Student: How does a binder cover greasy, aromatic side chains while satisfying the charges scattered around them? That is the problem at this site on a bacterial 2-oxoglutarate-dependent ethylene/succinate-forming enzyme.

The target sequence is: MPISDRHDPVPAADPYRWAAARLQGGRLAFDRPDGFARALADGFFFVQAPAGLSLDPGDAFARGFYRPRAQGATADPYCGYAGWTEDRLAPREGYFLRKADQVEQFFLESRFWERVFPPALTGQAAAMRGFALDILRAVLAGIDLPPDLWERATGGCLSGRGVYHLTFNHFRPRIRARGLNIHKDSGWVTVLRSIEPGLEVLRDGVWLPITPRPGWFIVNFGCAIEILTRDTATPVAAVAHRVVEQRPRADGGPDRFSYALFVDSSLDAAVSDGLYRYDPAAGLVLATRFEDFLDRILHDTYEEDTHGLYEM

The starting minibinder, 69 residues long, is: GFEDEDLGDLHEHPLFKKLVRTLKRFEKAASDDNDDEDGPPVGPGMYSLAERLERRARELVAEWRRENA

Co-folded model of the target and the binder:
Amino acid sequence: MPISDRHDPVPAADPYRWAAARLQGGRLAFDRPDGFARALADGFFFVQAPAGLSLDPGDAFARGFYRPRAQGATADPYCGYAGWTEDRLAPREGYFLRKADQVEQFFLESRFWERVFPPALTGQAAAMRGFALDILRAVLAGIDLPPDLWERATGGCLSGRGVYHLTFNHFRPRIRARGLNIHKDSGWVTVLRSIEPGLEVLRDGVWLPITPRPGWFIVNFGCAIEILTRDTATPVAAVAHRVVEQRPRADGGPDRFSYALFVDSSLDAAVSDGLYRYDPAAGLVLATRFEDFLDRILHDTYEEDTHGLYEM
Amino acid sequence: GFEDEDLGDLHEHPLFKKLVRTLKRFEKAASDDNDDEDGPPVGPGMYSLAERLERRARELVAEWRRENA
């Protein structure tokens, strides 16, 4: 809404219209001419979920993983995952119960999907990974990053050598705490299933509530792609976001959930040794090694003011 | 953890010290018992970075053991 030299009341609830796209033929087709540039500058936009992809398995797991599995032959296969802890799986994998906020979580990297998830969920996870990688390719093409640099620039994630998590959040509404505190994602791209109110995004110093769009994923970008694109003509922002405190629903409906596919650089040091920035004149320039990057995140996030989250 | 192992002079190696210190900070931030409600949540990207650092530390230990066998 333009600022007018006439009397110009600003509606209290006039929402910002986020960019929205469909993935078509390896490209992001936006509903508006400026949609691509806006999505990258915002670091946040909507993408229509692929036709034929069922999200029922993920939704069922999001509602059930923290619940006990009922006894007997009719047990819900999406319940009973609180016992899949890191001791059983691997360090930093499986079920986690946070004390600092409302969230209890299930983190699962792709090497464990077939072992742990019901088969339908493994299928959904693989499809969401492919979708996330196609979005990342579409962004790199759209900003004219030379294709022969993509593998090294993204730390091997485009060739299937990255780290891919499907991560589930249950927001416990009876815990008096924040839903999920302010943060930026640290990786490349996140494809988020979020269908209940509570997500807020920081834009131009203002927290904006996100209205869910049925049939659409939320896509946001992380610090890795922000660093890569900082010196390009079309920088990609890593958007700050949070989830406000959830309350018990008056209608007795299910607790808020979200789940997302995260794309991160390869763990193989021969494939990926750090994060690069792209300089149109010089090509890829090492911006930070991963040990320095994690140290800085921890320093800036937990030991200092978080307003400058992950600035490189 | 690494700080409890008998690794001789590796404990004084600058990169190894940094890796161990950073991993300890991460484990504190990621702990289920962490009650810092104002801190940002630990997400999969940070877990991935921590795994990478742990792999690098293990490589240094393996190299040190070969040289000190």

Tutor: It approaches with two helices and the loop between them. All structures and binding changes here are computed predictions, not measurements. Each variant is compared with the parent sequence, meaning the best design so far.

Student: Binder N34 grazes target K99 and A100, while L49, in the second helix, rests on target F290, F293 and L294. Does N34→E/L49→W outperform the parent sequence?

Tutor: No, it is predicted to underperform. E34 only brushes K99. W49 keeps leucine's partners and adds target L275, but binder E27 loses its salt bridge to target R92. The bulky ring may shift the binder, though neither replacement is isolated.

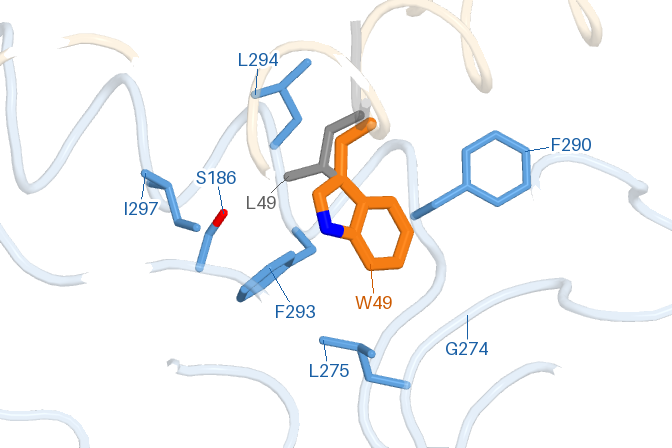
L49→W near target F290, F293 and L294, with the old side chain gray, the new one orange and target residues blue. In every panel, a dashed line is a polar contact in that particular model; a bond that most other predictions lack is treated as absent in the text.

Student: In the binder's loop, D35 skims target A100, and P40 touches target H183, T301 and Y302. Is D35→Y/P40→H affinity-enhancing, affinity-reducing or neutral?

Tutor: Strongly affinity-reducing, by prediction. The binder cannot be placed reliably, so contacts offer no explanation.

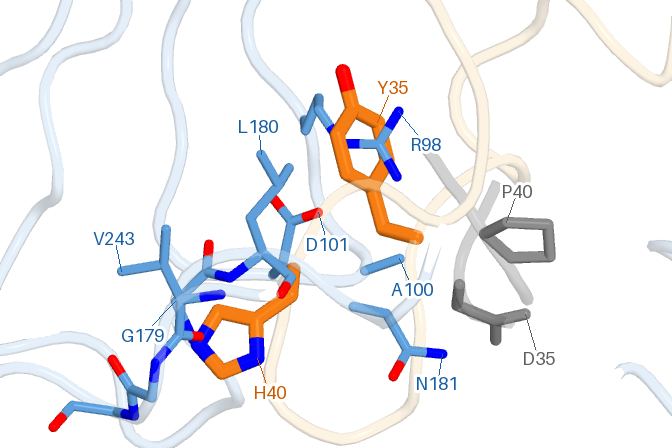
D35→Y/P40→H laid onto the parent pose, near target R98, A100 and N181.

Student: Binder K18, in the first helix, forms a salt bridge with target D292 and touches D295. Does K18→R leave binding increased, decreased or unchanged?

Tutor: Essentially unchanged in the model. Arginine keeps the bridge to D292, suggesting that either positive side chain serves.

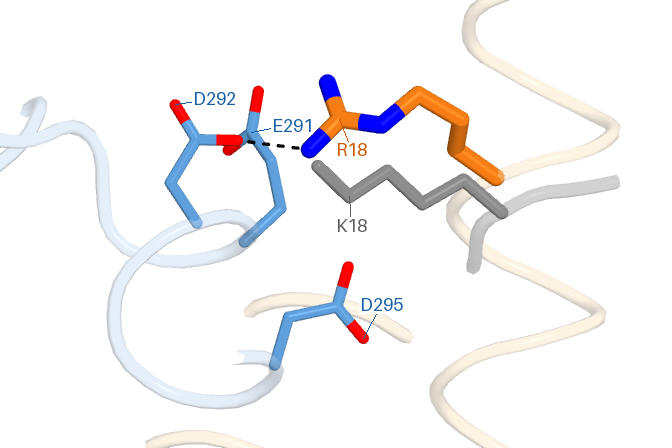
K18→R beside target E291, D292 and D295.

Student: Binder A50, in the second helix, lies against target R92. Does A50→Q bind less or more avidly?

Tutor: About equally avidly, as computed. Glutamine leaves R92 and only grazes target L294, so its extra length apparently buys little.

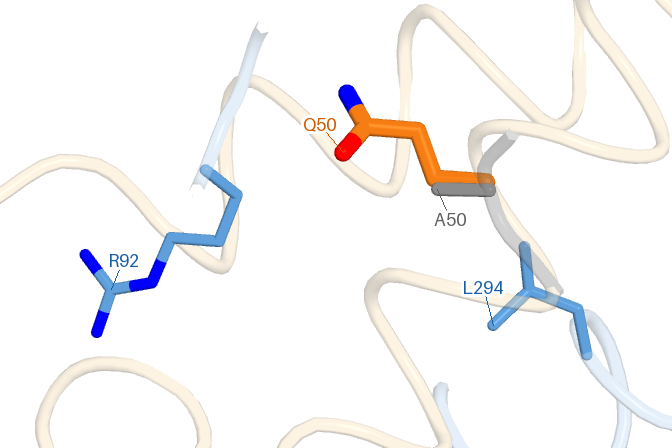
A50→Q with target R92 and L294.

Student: Binder loop residue D36 hardly reaches target A100 and Y302, while P40 hydrogen-bonds to Y302 through its backbone. Does D36→I/P40→Q do anything to binding?

Tutor: Yes, it greatly weakens predicted binding. No trustworthy pose emerges, and neither replacement can be singled out.

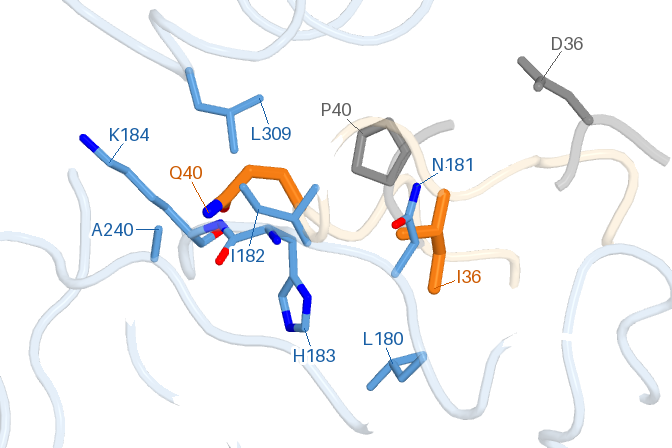
D36→I/P40→Q laid onto the parent pose, near target L180, N181 and H183.

Student: Binder D36 and E37 make only glancing contacts, but Y47, in the second helix, leans on target R92 and F107. Does D36→I/E37→H/Y47→W outperform the parent sequence?

Tutor: No, they are predicted to perform alike. I36 and H37 find no lasting partner, while W47 keeps tyrosine's contacts and adds target F96. There seems to be room for a larger ring.

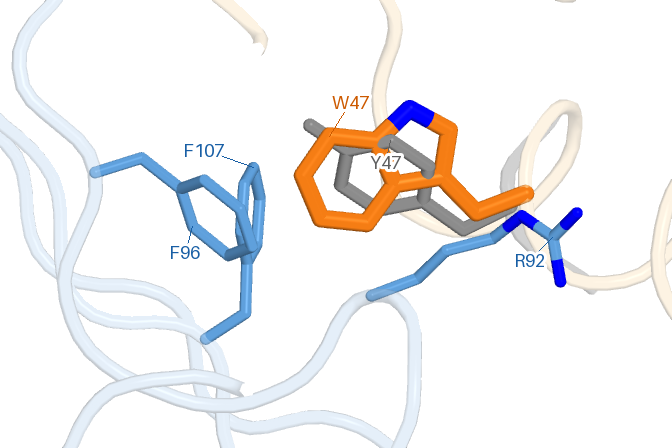
Y47→W among target R92, F96 and F107.

Student: Binder R52, in the second helix, touches target L267 and F290 and hydrogen-bonds to the backbone of S266 and S272. How would you classify R52→K?

Tutor: Affinity-enhancing in the prediction, so this becomes the parent sequence. Lysine keeps L267 and F290 but bonds to the backbone of target S265 instead. Its smaller charged tip may fit this target loop more comfortably.

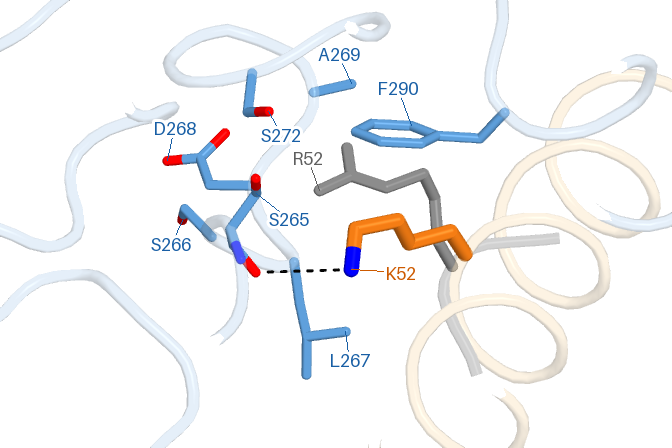
R52→K near target S265, S266, L267 and F290.

Student: Binder E27, in the first helix, pairs its charge with target R92. What is the effect of E27→F on binding?

Tutor: A large predicted decrease, with no dependable pose. Phenylalanine cannot form that salt bridge, which plausibly contributes.

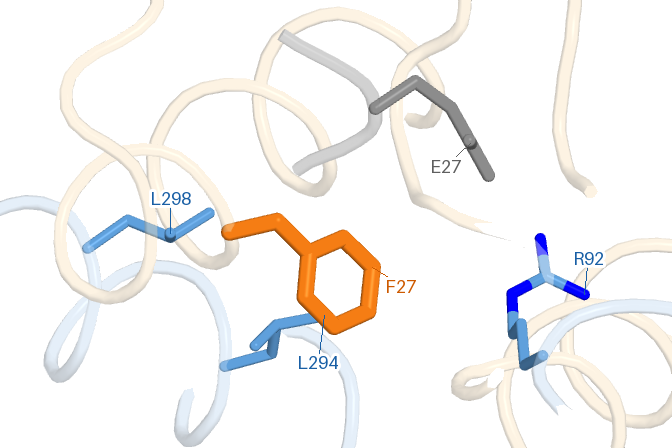
E27→F laid onto the parent pose, near target R92, L294 and L298.

Student: Binder Y47 still sits against target R92 and F107. Does Y47→E bind less or more avidly?

Tutor: Far less avidly, the model predicts, and its placement is uncertain. An acid might look attractive beside arginine, but it probably makes a poor cover for the nonpolar ring of F107.

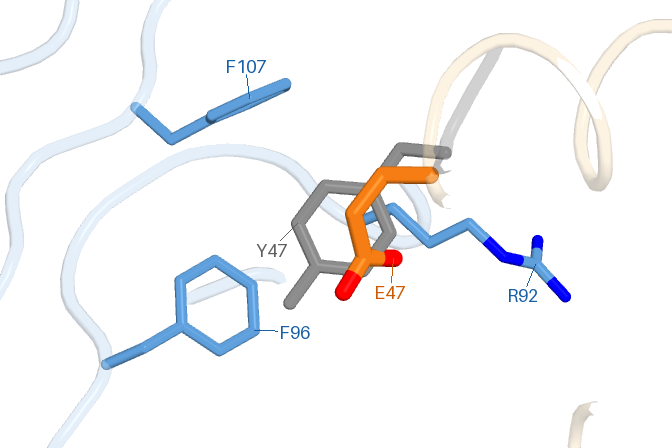
Y47→E with target R92, F96 and F107.

Student: Does Y47→D, putting a shorter acid in place of that same ring, do anything to binding?

Tutor: Yes, it sharply weakens computed binding. Aspartate touches target R92 but loses F107, and binder E51 lies near the like charges of target E93 and E109. Lost nonpolar contact and repulsion may both matter.

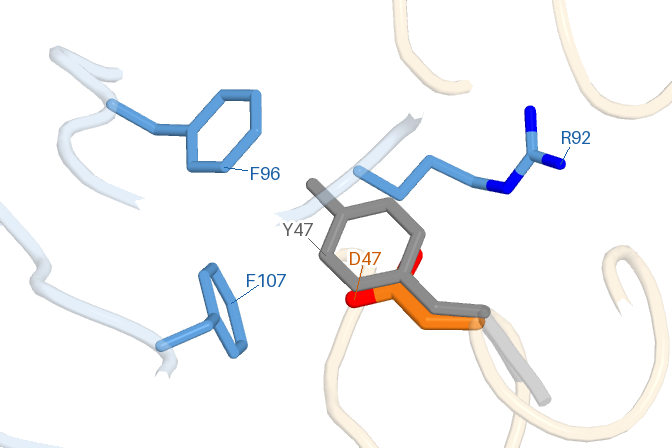
Y47→D with target R92, F96 and F107.

Student: Binder F26, in the first helix, touches target L294, and L53, in the second, meets F290, E291 and L294. Does F26→I/Y47→D/L53→V outperform the parent sequence?

Tutor: No, it is predicted to underperform badly, without a credible pose. Y47→D is already very damaging alone, so this says little about the two smaller hydrophobic residues.

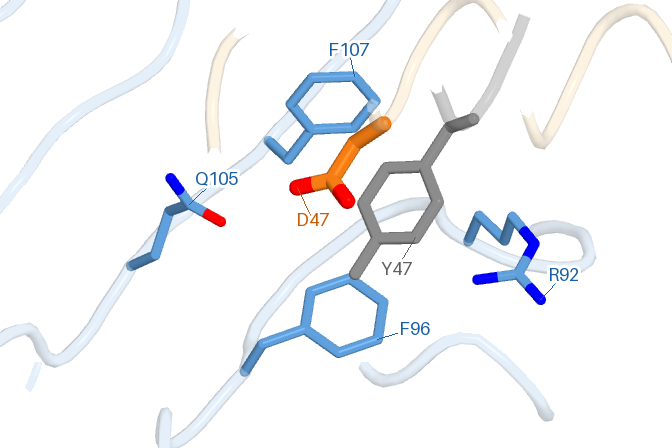
Y47→D near target R92, F96, Q105 and F107.

Student: Binder E51, in the second helix, rests on target L267, with F26 still on L294. How would you classify F26→Y/E51→P?

Tutor: Strongly affinity-reducing, as modelled, with no reliable contacts to inspect. Proline lacks the backbone hydrogen that a helix needs and may distort it, although the tyrosine could also contribute.

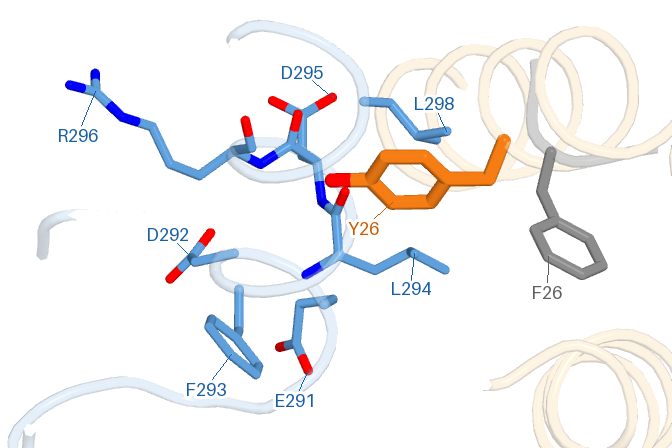
F26→Y laid onto the parent pose, near target L294, D295 and L298.

Student: In the current parent sequence, binder P40 lies against target T301. Is binding increased, decreased or unchanged by P40→Q alone?

Tutor: About unchanged, by prediction. Glutamine touches target H183 and T301 and hydrogen-bonds to Y310 and, through its backbone, Y302. Binder D33 loses its salt bridge to target K99, perhaps offsetting those gains. So proline is dispensable here, and the D36→I/P40→Q result may reflect the combination or its different parent.

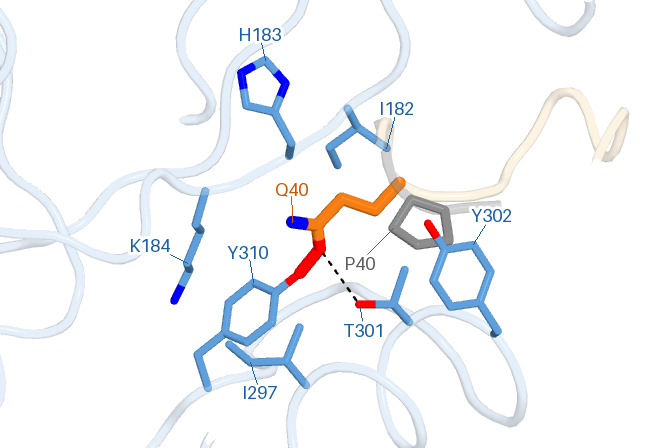
P40→Q among target H183, T301, Y302 and Y310.

Student: Binder loop residue D32 skims target F96, L97 and K99, and Y47 covers R92 and F107. Does D32→P/Y47→I bind less or more avidly?

Tutor: More avidly in the model, and both replacements carry forward. P32 only brushes L97 and K99, while I47 keeps tyrosine's partners, so contacts don't explain the gain. Proline might steady the loop, or isoleucine might fit better.

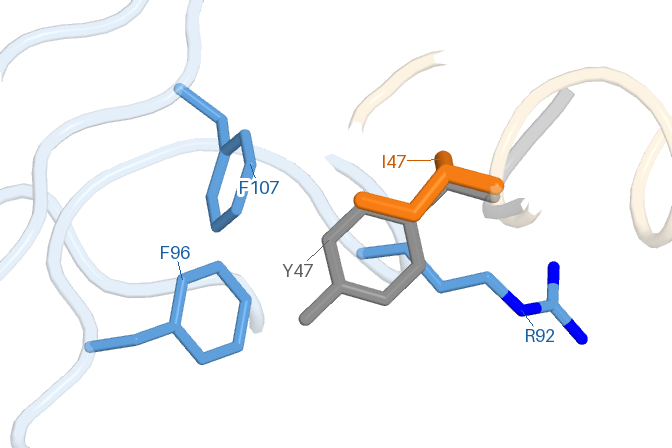
Y47→I beside target R92, F96 and F107.

Student: Binder T22, in the first helix, touches target L294 and D295. In the loop, G39's backbone bonds to target N181, and I47 sits as you describe. Does T22→I/G39→A/I47→R do anything to binding?

Tutor: Yes, it strengthens predicted binding, giving a new parent sequence. I22 adds target E291, and A39 adds a backbone hydrogen bond to target R98. R47 lies against target R92, F96 and F107 and bonds to the R92 backbone. Arginine's long stem may cover the rings while its tip finds a polar partner, and isoleucine may suit L294, but the credit belongs to the set.

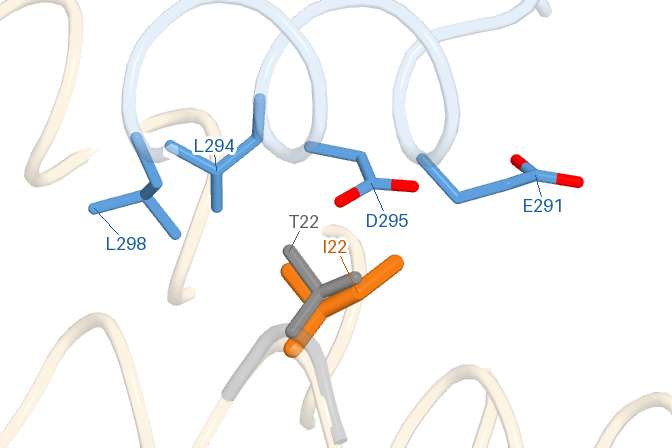
T22→I near target E291, L294, D295 and L298.

Student: Binder G45, early in the second helix, scarcely meets target S186 and D264. Does G45→S outperform the parent sequence?

Tutor: No, they are expected to perform alike. Serine touches S186 and hydrogen-bonds to D264 and the backbone of target G187, but binder M46 loses its backbone bond to S186. The exchange may roughly cancel out.

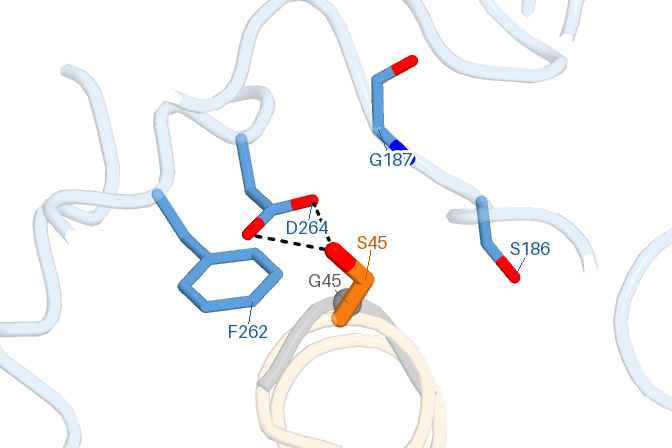
G45→S with target S186, G187, F262 and D264.

Student: Binder R25, in the first helix, forms salt bridges with target D295 and E303. P40's backbone bonds to target R98 and Y302, and K52 bonds to target S265. How would you classify R25→V/P40→E/K52→L?

Tutor: Strongly affinity-reducing, by prediction. V25 keeps only a contact with target L298, and L52 touches L267 and F290 without the hydrogen bond. E40 meets target I182, H183 and T301 and still bonds to Y302. Removing two positive groups and their polar links probably costs a lot, though the added acid may share the blame.

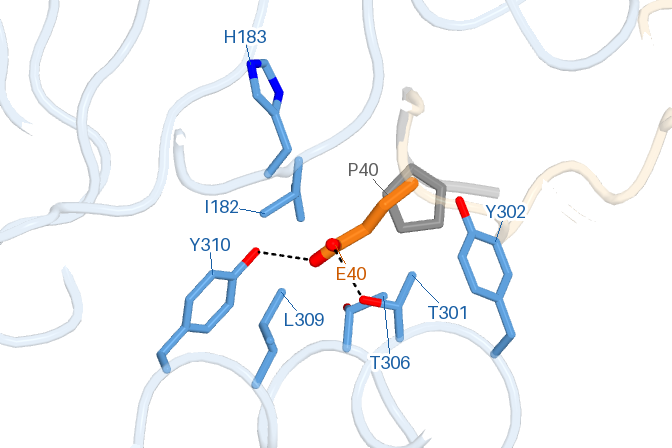
P40→E near target I182, H183, T301 and Y302.

Student: Which design ranks highest overall?

Tutor: The one carrying T22→I/D32→P/G39→A/Y47→R/R52→K relative to the start. Its predicted binding is far better, and its interface is modelled with confidence.

Its sequence is: GFEDEDLGDLHEHPLFKKLVRILKRFEKAASPDNDDEDAPPVGPGMRSLAEKLERRARELVAEWRRENA

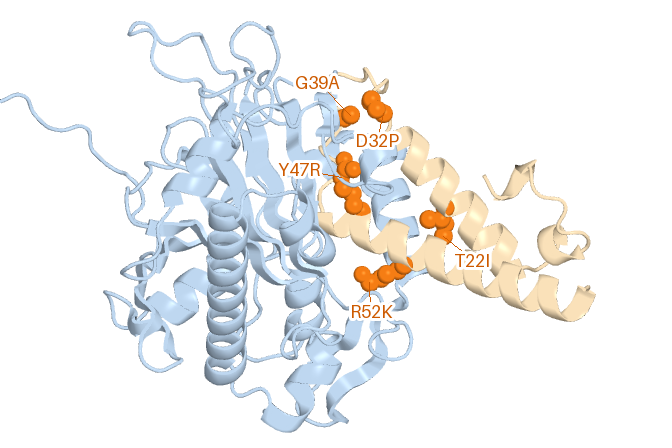
The final complex, with the target pale blue, the binder pale orange and side chains that differ from the start as orange spheres.

Student: So what does this target want from a binder?

Tutor: The predictions favor a nonpolar core. Binder I22, M46, L49 and L53 cover the target helix bearing F290, L294 and L298, while binder P41 and P44 meet target H183 and F107, respectively. Around them, binder K18 and R25 pair with target acids, binder E27, E51 and E54 pair with target R92, and the loop's backbone bonds to target R98, N181 and Y302.

At binder position 52, they favor lysine over arginine. Position 47 appears to need enough hydrocarbon to cover target F107, which tyrosine, tryptophan, isoleucine and arginine all supply.

They disfavor an acid at 47 and phenylalanine at 27. Combined replacements also suggest caution with tryptophan at 49, proline at 51, stripping the positive charges from 25 and 52, and changing P40 together with a nearby loop acid. Extra hydrogen bonds alone, as with Q40 or S45, need not improve predicted binding.